The target is the exodeoxyribonuclease 7 small subunit from a Chloroflexota bacterium: MSEALTFEDALAQLEKIVERLQQSDVPLEEAVALYKRGTELARHSETLLSNAELQVQQLTSAVQETFAQYSIAETEEDEAD

The starting antibody Fv, numbered sequentially along each chain, is: VH: QVQLQESGPGLVAPSQSLSITCTVSGFSLTSYAVNWVRQPPGKGLEWLGMIDYEGDTYYNSALKSRLSISKDNSKSQVFLKMNSLHTDDTARYYCARLNDTYLDYWGQGTTVTVSS VL: DIVLTQSPASLSASVGETVTITCRASGNNIIYSAWYQQKQGKSPQLLVYYLSLLADGVPSRFSGSGSGTQYSLKINSLQPDDFGSYYCQHYDDDIITFGGGTKLEIK

Predicted structure:
Amino acid sequence: MSEALTFEDALAQLEKIVERLQQSDVPLEEAVALYKRGTELARHSETLLSNAELQVQQLTSAVQETFAQYSIAETEEDEAD
Amino acid sequence: QVQLQESGPGLVAPSQSLSITCTVSGFSLTSYAVNWVRQPPGKGLEWLGMIDYEGDTYYNSALKSRLSISKDNSKSQVFLKMNSLHTDDTARYYCARLNDTYLDYWGQGTTVTVSS
Amino acid sequence: DIVLTQSPASLSASVGETVTITCRASGNNIIYSAWYQQKQGKSPQLLVYYLSLLADGVPSRFSGSGSGTQYSLKINSLQPDDFGSYYCQHYDDDIITFGGGTKLEIK
Repeated sequence: MSEALTFEDALAQLEKIVERLQQSDVPLEEAVALYKRGTELARHSETLLSNAELQVQQLTSAVQETFAQYSIAETEEDEAD
Repeated sequence: QVQLQESGPGLVAPSQSLSITCTVSGFSLTSYAVNWVRQPPGKGLEWLGMIDYEGDTYYNSALKSRLSISKDNSKSQVFLKMNSLHTDDTARYYCARLNDTYLDYWGQGTTVTVSS
Repeated sequence: DIVLTQSPASLSASVGETVTITCRASGNNIIYSAWYQQKQGKSPQLLVYYLSLLADGVPSRFSGSGSGTQYSLKINSLQPDDFGSYYCQHYDDDIITFGGGTKLEIK
């Protein structure tokens, strides 16, 4: 699957699939197909969430490194006075 | 609100090239593929191709040798180029957004007439 | 390449009738199928995706279903606004294919 399905779109589609599956007249072959698609969307959502967590960890490390440099620069300026 | 709008030349001579621009708003081209679809007068829909969020392109195999799709993410524009036009290329040309496996938003289309 | 055969090409019906339009795909994975409605002079509009899910704002008298390689759009209790053209669509491996279309005319 080569398109960028957003997390919000995947969840919205998954919710619609669940709503359909909860109806009393879903034929078995349709239910199996919808269940299969639903599990694919759930795995896609988990992947997007995992990637977002990694990006936050990387950004947090970069921010902490920047603040350490700023704190060092501010300390040197105060000592000069 | 999601919108797509096509802009094209109107009239083009045979053997020349067609260039159409799709301008999008309400979504990012880094998140959604955009597709090109045409419809000759009184006839059905024909998929031409798409460009995905990474910039990879996919084409209708029957037309692949004459088609080129590109985009500019920062301008929110997708471009269709078709070479070696025939009168059979007369059609209304649409761009449409791909959501997973289906086209959820369409532009109004632009009519291109290929005539001497 | 998937071949998508849509039938009938043309259909006449009266308001209040029920009609069914059918598509047959040369491959499997019909879950990646959709239906579009196109009123004269307008752009196509999504009706159904994932075989049987209705797009937002589509009345419940429309329904999609299918099994094997065949899928259908059913329109119960036709309204005057339902007359126009209908197209099935299949998605497979980054390729979109449309059916030939069905023109639904008032009898």

All structures and binding outcomes here are computed predictions, not measurements.

## Trial 1: Light-chain 52 and 56

With light-chain S52T and D56F, the binder is predicted to hold the target less firmly. These CDR-L2 substitutions add a methyl branch and trade a negative charge for a ring. Neither version docks convincingly, so contacts cannot explain the drop, and the starting design remains the current lead.

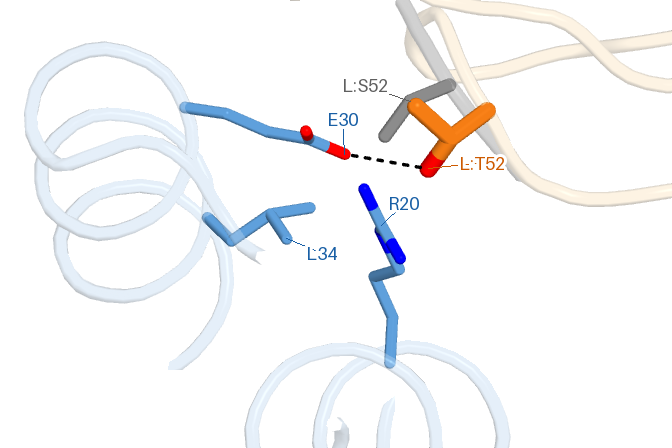
Light-chain S52T with target Arg20, Glu30 and Leu34; close-ups show old side chains in gray, new ones in orange and target residues in blue. Here and below, any dashes link polar atoms that lie close in one sampled model; the text counts only contacts that most of the models share.

## Trial 2: Light-chain 31 and 52

With light-chain I31P and S52A, predicted affinity falls. Proline restricts the CDR-L1 backbone, while alanine removes a hydroxyl from CDR-L2. The placement on the target is still too uncertain to blame either, and both are dropped.

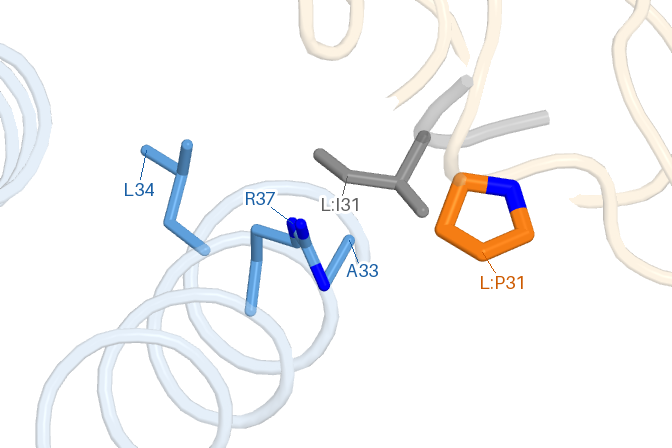
Light-chain I31P with target Ala33, Leu34 and Arg37.

## Trial 3: Heavy-chain 100 and light-chain 91

The outcome of heavy-chain D100E and light-chain Y91W is a loss in modelled engagement. One lengthens an acid in CDR-H3 and the other enlarges a ring in CDR-L3. No reliable binding arrangement emerges, and neither is kept.

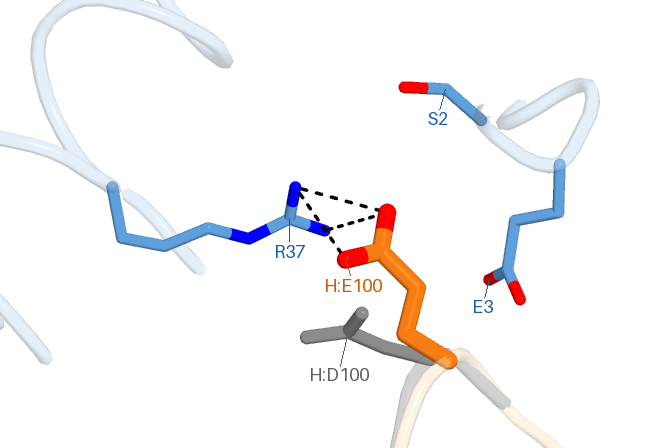
Heavy-chain D100E with target Ser2, Glu3 and Arg37, the old binder laid onto the new pose.

## Trial 4: Heavy-chain 98 and 99

Swapped into the current lead, heavy-chain L98K and N99S leave predicted binding about the same. CDR-H3 gains a positive charge and a smaller polar side chain, but the complex remains unsettled, so this says little about either position. The lead stands.

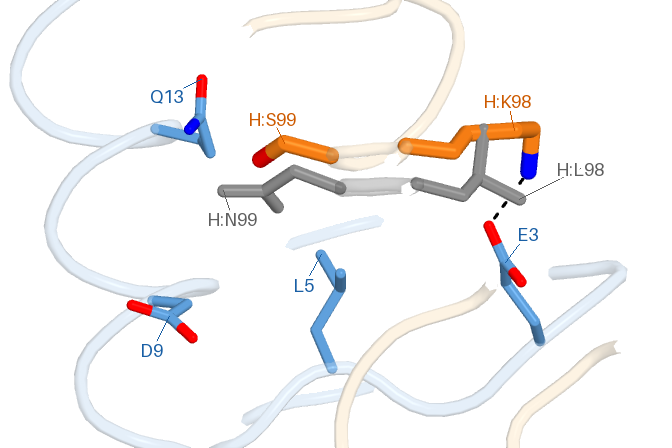
Heavy-chain N99S and L98K with target Glu3, Leu5, Asp9 and Gln13.

## Trial 5: Light-chain 32 and 94

With light-chain Y32W and D94S, the binder is expected to hold the target about as firmly as before. A bigger ring in CDR-L1 and the removal of an acid from CDR-L3 still give no dependable contacts. Neither carries forward.

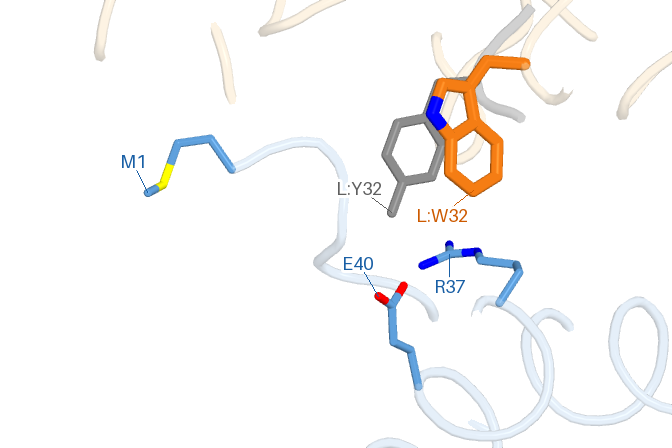
Light-chain Y32W with target Met1, Arg37 and Glu40.

## Trial 6: Heavy-chain 52 and light-chain 53

With heavy-chain D52H and light-chain L53Y, computed affinity declines. Rings replace an acid in CDR-H2 and an aliphatic side chain in CDR-L2. With the docking still in doubt, the cause is unclear, and the starting design stays.

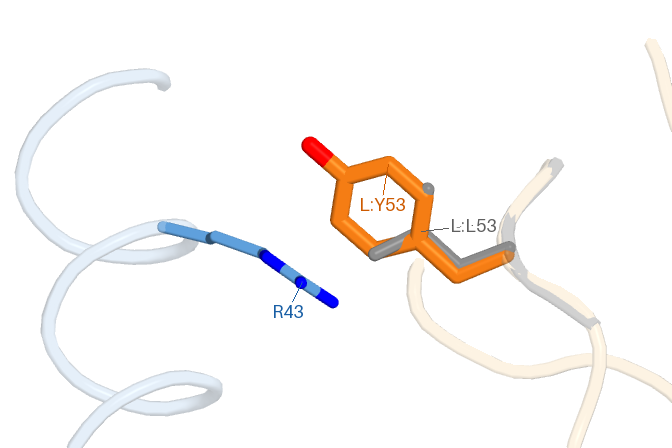
Light-chain L53Y with target Arg43, the old binder laid onto the new pose.

## Trial 7: Light-chain 31 and 53

For light-chain I31F and L53I, the outcome is an improvement in predicted engagement. A credible interface now appears. In CDR-L1, Phe31 rests against target Ala33, Leu34 and Arg37, while in CDR-L2, Ile53 meets target Lys16, Ile17 and Arg20.

Lysine and arginine have long hydrocarbon stems beneath their charged tips, so these helical surfaces offer more hydrophobic area than their charges suggest. Covering it plausibly steadies the complex, though the credit cannot be split between the substitutions. This design becomes the current lead.

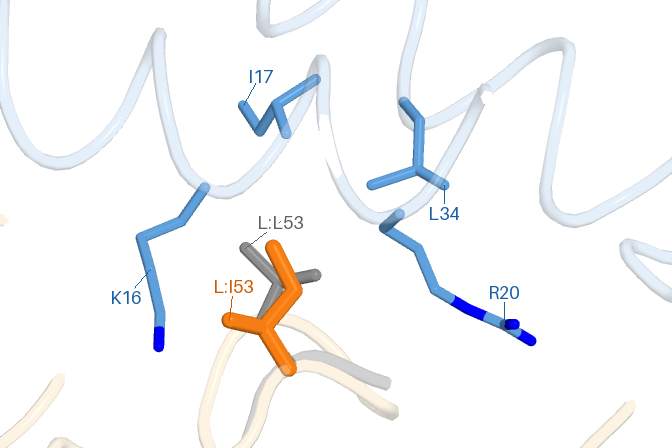
Light-chain L53I with target Lys16, Ile17, Arg20 and Leu34.

## Trial 8: Light-chain 54 and 91

Introduced into the current lead, light-chain L54N and Y91N make little difference to modelled binding. Position 54 in CDR-L2 keeps its backbone hydrogen bond to target Lys16, an interaction that needs no particular side chain. Tyr91 in CDR-L3 only grazes target Met1, so losing that contact probably costs little. The lead is unchanged.

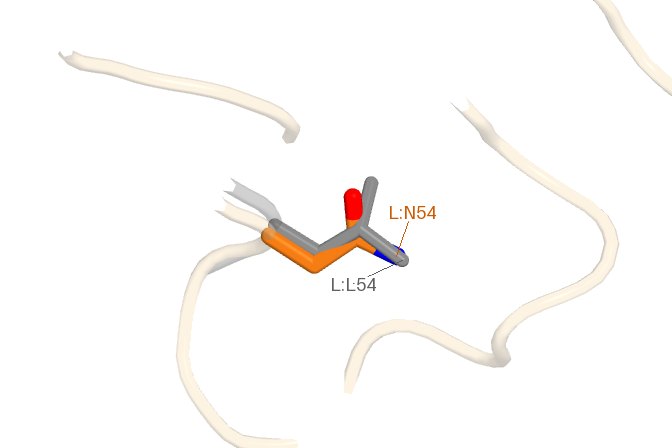
Light-chain L54N, with no target residue close enough to be drawn.

## Trial 9: Heavy-chain 99 and 100

With heavy-chain N99Y and D100Q, the binder's predicted grip loosens. In CDR-H3, Asn99 hydrogen-bonds to target Gln13, and Asp100 forms a salt bridge with target Arg37. Their replacements find plenty to do: Tyr99 lies against target Asp9 and Gln13 and hydrogen-bonds to the former, while Gln100 hydrogen-bonds to target Glu3 and Arg37 and touches Leu5.

Nearby, heavy-chain Tyr53 gains contact with target Ser2, and heavy-chain Tyr32 loses target Thr6. The new contacts may simply fail to repay the lost charge pairing. Both substitutions are discarded.

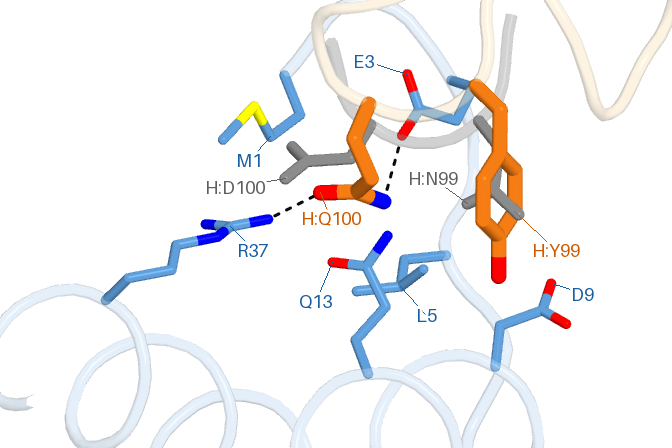
Heavy-chain D100Q and N99Y with target Met1, Glu3, Leu5, Asp9, Gln13 and Arg37.

## Trial 10: Light-chain 33 and 52

With light-chain S33T and S52Y, predicted affinity rises. In CDR-L2, Ser52's hydrogen bonds to target Arg20 and Glu30 give way to a tyrosine ring lying against target Glu30 and Leu34. Light-chain Tyr32 gains a hydrogen bond to target Arg37, and the bond to target Glu29 passes from the light-chain Gly68 backbone to Ser67.

Covering a leucine may be worth more than hydrogen bonds that compete with water. Position 33 in CDR-L1 makes no lasting target contact in either form, but could help indirectly by shaping its loop. Both join the current lead.

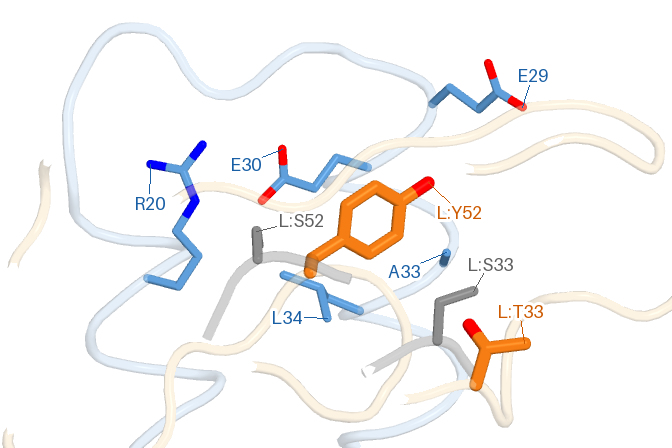
Light-chain S52Y and S33T with target Arg20, Glu29, Glu30, Ala33 and Leu34.

## Trial 11: Heavy-chain 53 and 102

Heavy-chain Y53H and Y102F result in better modelled engagement of the target. In CDR-H2, the smaller His53 keeps contact with target Ala4 but lets go of Glu3. In CDR-H3, Phe102 leans on target Gln13, where tyrosine made a hydrogen bond.

The contacts alone do not explain the gain, though they suggest that the hydroxyl at 102 is dispensable. Both substitutions carry forward.

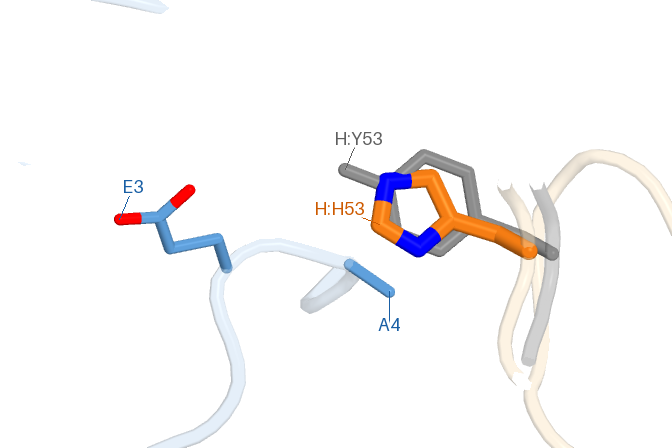
Heavy-chain Y53H with target Glu3 and Ala4.

## Trial 12: Light-chain 49 and 54

Placed in the current lead, light-chain Y49S and L54I severely impair predicted binding. Tyr49, a framework residue, only brushes target Gln13 and Lys16, and serine loses even that. The backbone hydrogen bond from position 54 to target Lys16 also disappears.

That is a large penalty for so little lost contact. Perhaps Tyr49 supports CDR-L2, or the branched isoleucine disturbs it. Neither substitution is kept.

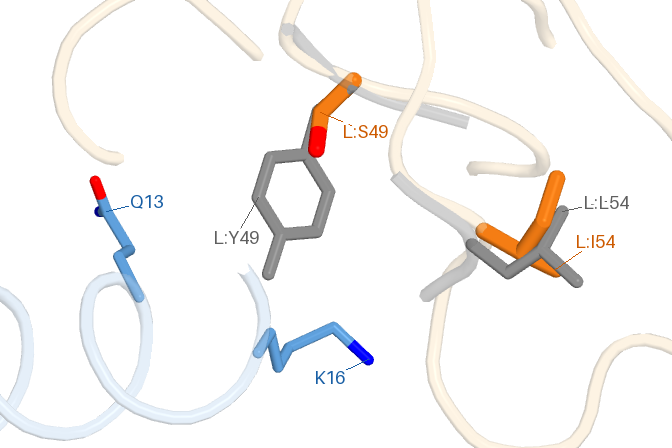
Light-chain Y49S and L54I with target Gln13 and Lys16.

## Trial 13: Heavy-chain 102 and light-chain 52

With heavy-chain F102V and light-chain Y52I, the binder is predicted to hold the target far less firmly. Val102 no longer reaches target Gln13. Ile52 retains target Glu30 and Leu34 and adds Arg20, while the light-chain Gly66 backbone gains a hydrogen bond to Glu30.

Elsewhere, heavy-chain Asn99 and Asp100 stop packing against target Asp9 and Leu5, respectively, and light-chain Ile53 loses target Ile17. These scattered losses suggest that one or both rings help seat the whole interface. The lead keeps them.

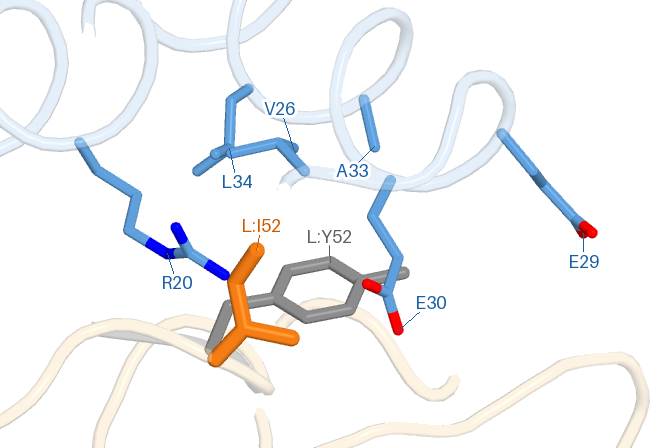
Light-chain Y52I with target Arg20, Val26, Glu29, Glu30, Ala33 and Leu34.

## Trial 14: Light-chain 31 and 54

With light-chain F31M and L54I, expected affinity drops. Met31 still touches target Ala33 and Arg37 but misses Leu34, suggesting that a flexible chain covers this patch less well than a flat ring. Heavy-chain Asp100 picks up contact with target Met1.

Ile54 keeps the backbone bond to target Lys16 this time, so L54I does not necessarily break it, although it may still contribute to the decline. Both substitutions are set aside.

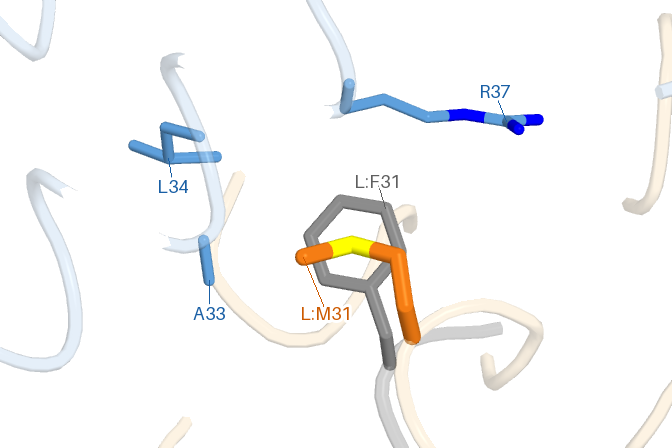
Light-chain F31M with target Ala33, Leu34 and Arg37.

## Trial 15: Heavy-chain 31 and light-chain 52

The outcome of heavy-chain S31A and light-chain Y52F is weaker predicted engagement. Each removes a hydroxyl without changing the contacts. In CDR-H1, Ala31 skims target Ala4 and Thr6 as serine does, and light-chain Phe52 covers target Glu30 and Leu34 like tyrosine. The cause is unresolved, and the current lead stands.

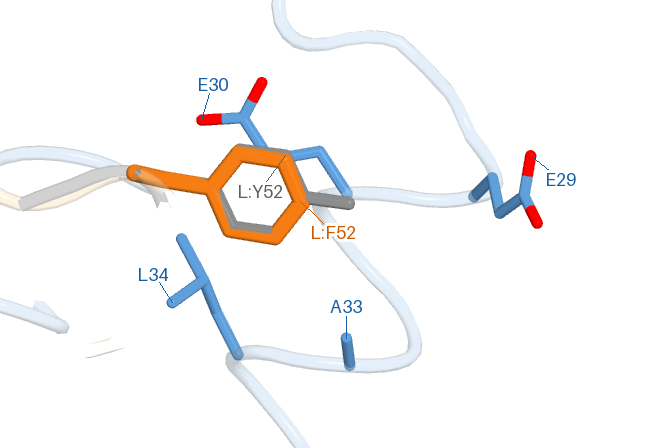
Light-chain Y52F with target Glu29, Glu30, Ala33 and Leu34.

## Trial 16: Heavy-chain 99 and light-chain 50

Swapped into the current lead, heavy-chain N99K and light-chain Y50H sharply reduce modelled binding. Lys99 gains a salt bridge with target Asp9 but forfeits the hydrogen bond to Gln13. In CDR-L2, Tyr50 hydrogen-bonds to target Gln13 and Arg37 and nestles against both and Ile17, whereas the shorter histidine only grazes Gln13 and Arg37.

Heavy-chain Tyr32, heavy-chain Phe102 and light-chain Phe31 also lose contact with target Thr6, Gln13 and Leu34, respectively. Removing the well-connected tyrosine is a likely cause, though it is not tested alone. Neither substitution stays.

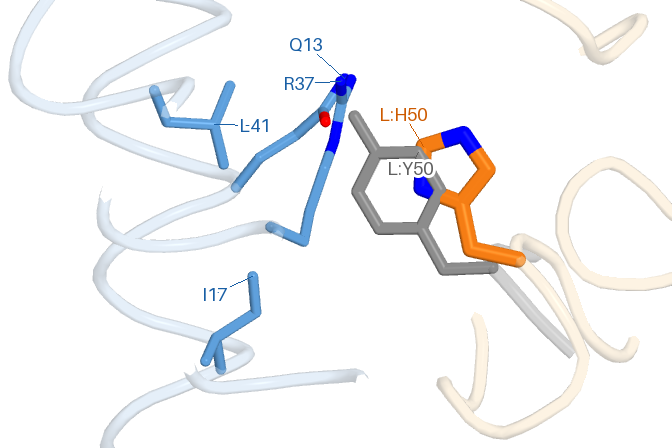
Light-chain Y50H with target Gln13, Ile17, Arg37 and Leu41.

## Trial 17: Heavy-chain 101 and 102

With heavy-chain T101W and F102S, the binder's computed hold on the target is far weaker. Thr101 makes no regular target contact, while Phe102 rests on target Gln13. After the swap, the complex no longer docks convincingly. Tryptophan may crowd CDR-H3, and serine, like valine earlier, lacks the ring at 102. Both are dropped.

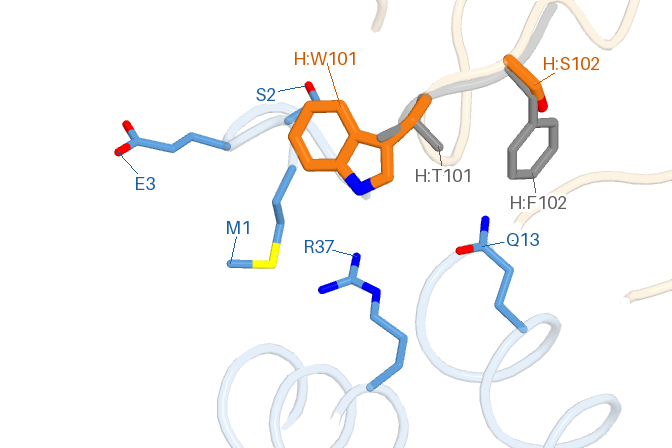
Heavy-chain T101W and F102S with target Met1, Ser2, Glu3, Gln13 and Arg37, the variant laid onto the earlier design's pose.

## The resulting design

The best design overall comes from trial 11 and carries light-chain I31F, S33T, S52Y and L53I with heavy-chain Y53H and Y102F. It is predicted to bind far better than the start, with moderate confidence in its interface.

Its sequence is: VH: QVQLQESGPGLVAPSQSLSITCTVSGFSLTSYAVNWVRQPPGKGLEWLGMIDHEGDTYYNSALKSRLSISKDNSKSQVFLKMNSLHTDDTARYYCARLNDTFLDYWGQGTTVTVSS VL: DIVLTQSPASLSASVGETVTITCRASGNNIFYTAWYQQKQGKSPQLLVYYLYILADGVPSRFSGSGSGTQYSLKINSLQPDDFGSYYCQHYDDDIITFGGGTKLEIK

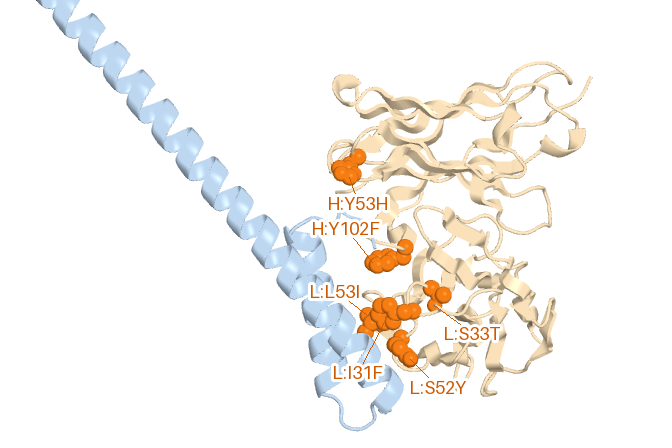
The whole final complex, with the target pale blue, the binder pale orange and side chains that differ from the start as orange spheres.

## What this target wants

The predictions favor hydrophobic cover over the target's helices: light-chain Phe31 on target Ala33, Leu34 and Arg37, light-chain Tyr52 on target Glu30 and Leu34, and aliphatic light-chain Ile53 on target Lys16, Ile17, Arg20 and Leu34.

They also favor polar partners for target Gln13 and Arg37. Light-chain Tyr50 hydrogen-bonds to both. Gln13 also takes a hydrogen bond from heavy-chain Asn99 and a ring from heavy-chain Phe102, while Arg37 pairs with acidic heavy-chain Asp100 and hydrogen-bonds to light-chain Tyr32. At the edges, target Lys16 meets light-chain Asp56 and the backbone of light-chain Leu54, heavy-chain Tyr32 engages target Thr6 and Asp9, and heavy-chain His53 touches target Ala4.

Because substitutions come in pairs, the cautions are inferences. The predictions argue against shrinking the rings at light-chain 31, 49, 50 and 52 or heavy-chain 102, neutralizing heavy-chain Asp100, and enlarging heavy-chain Asn99. They do not reward a new hydrogen bond or salt bridge that comes at the expense of this network.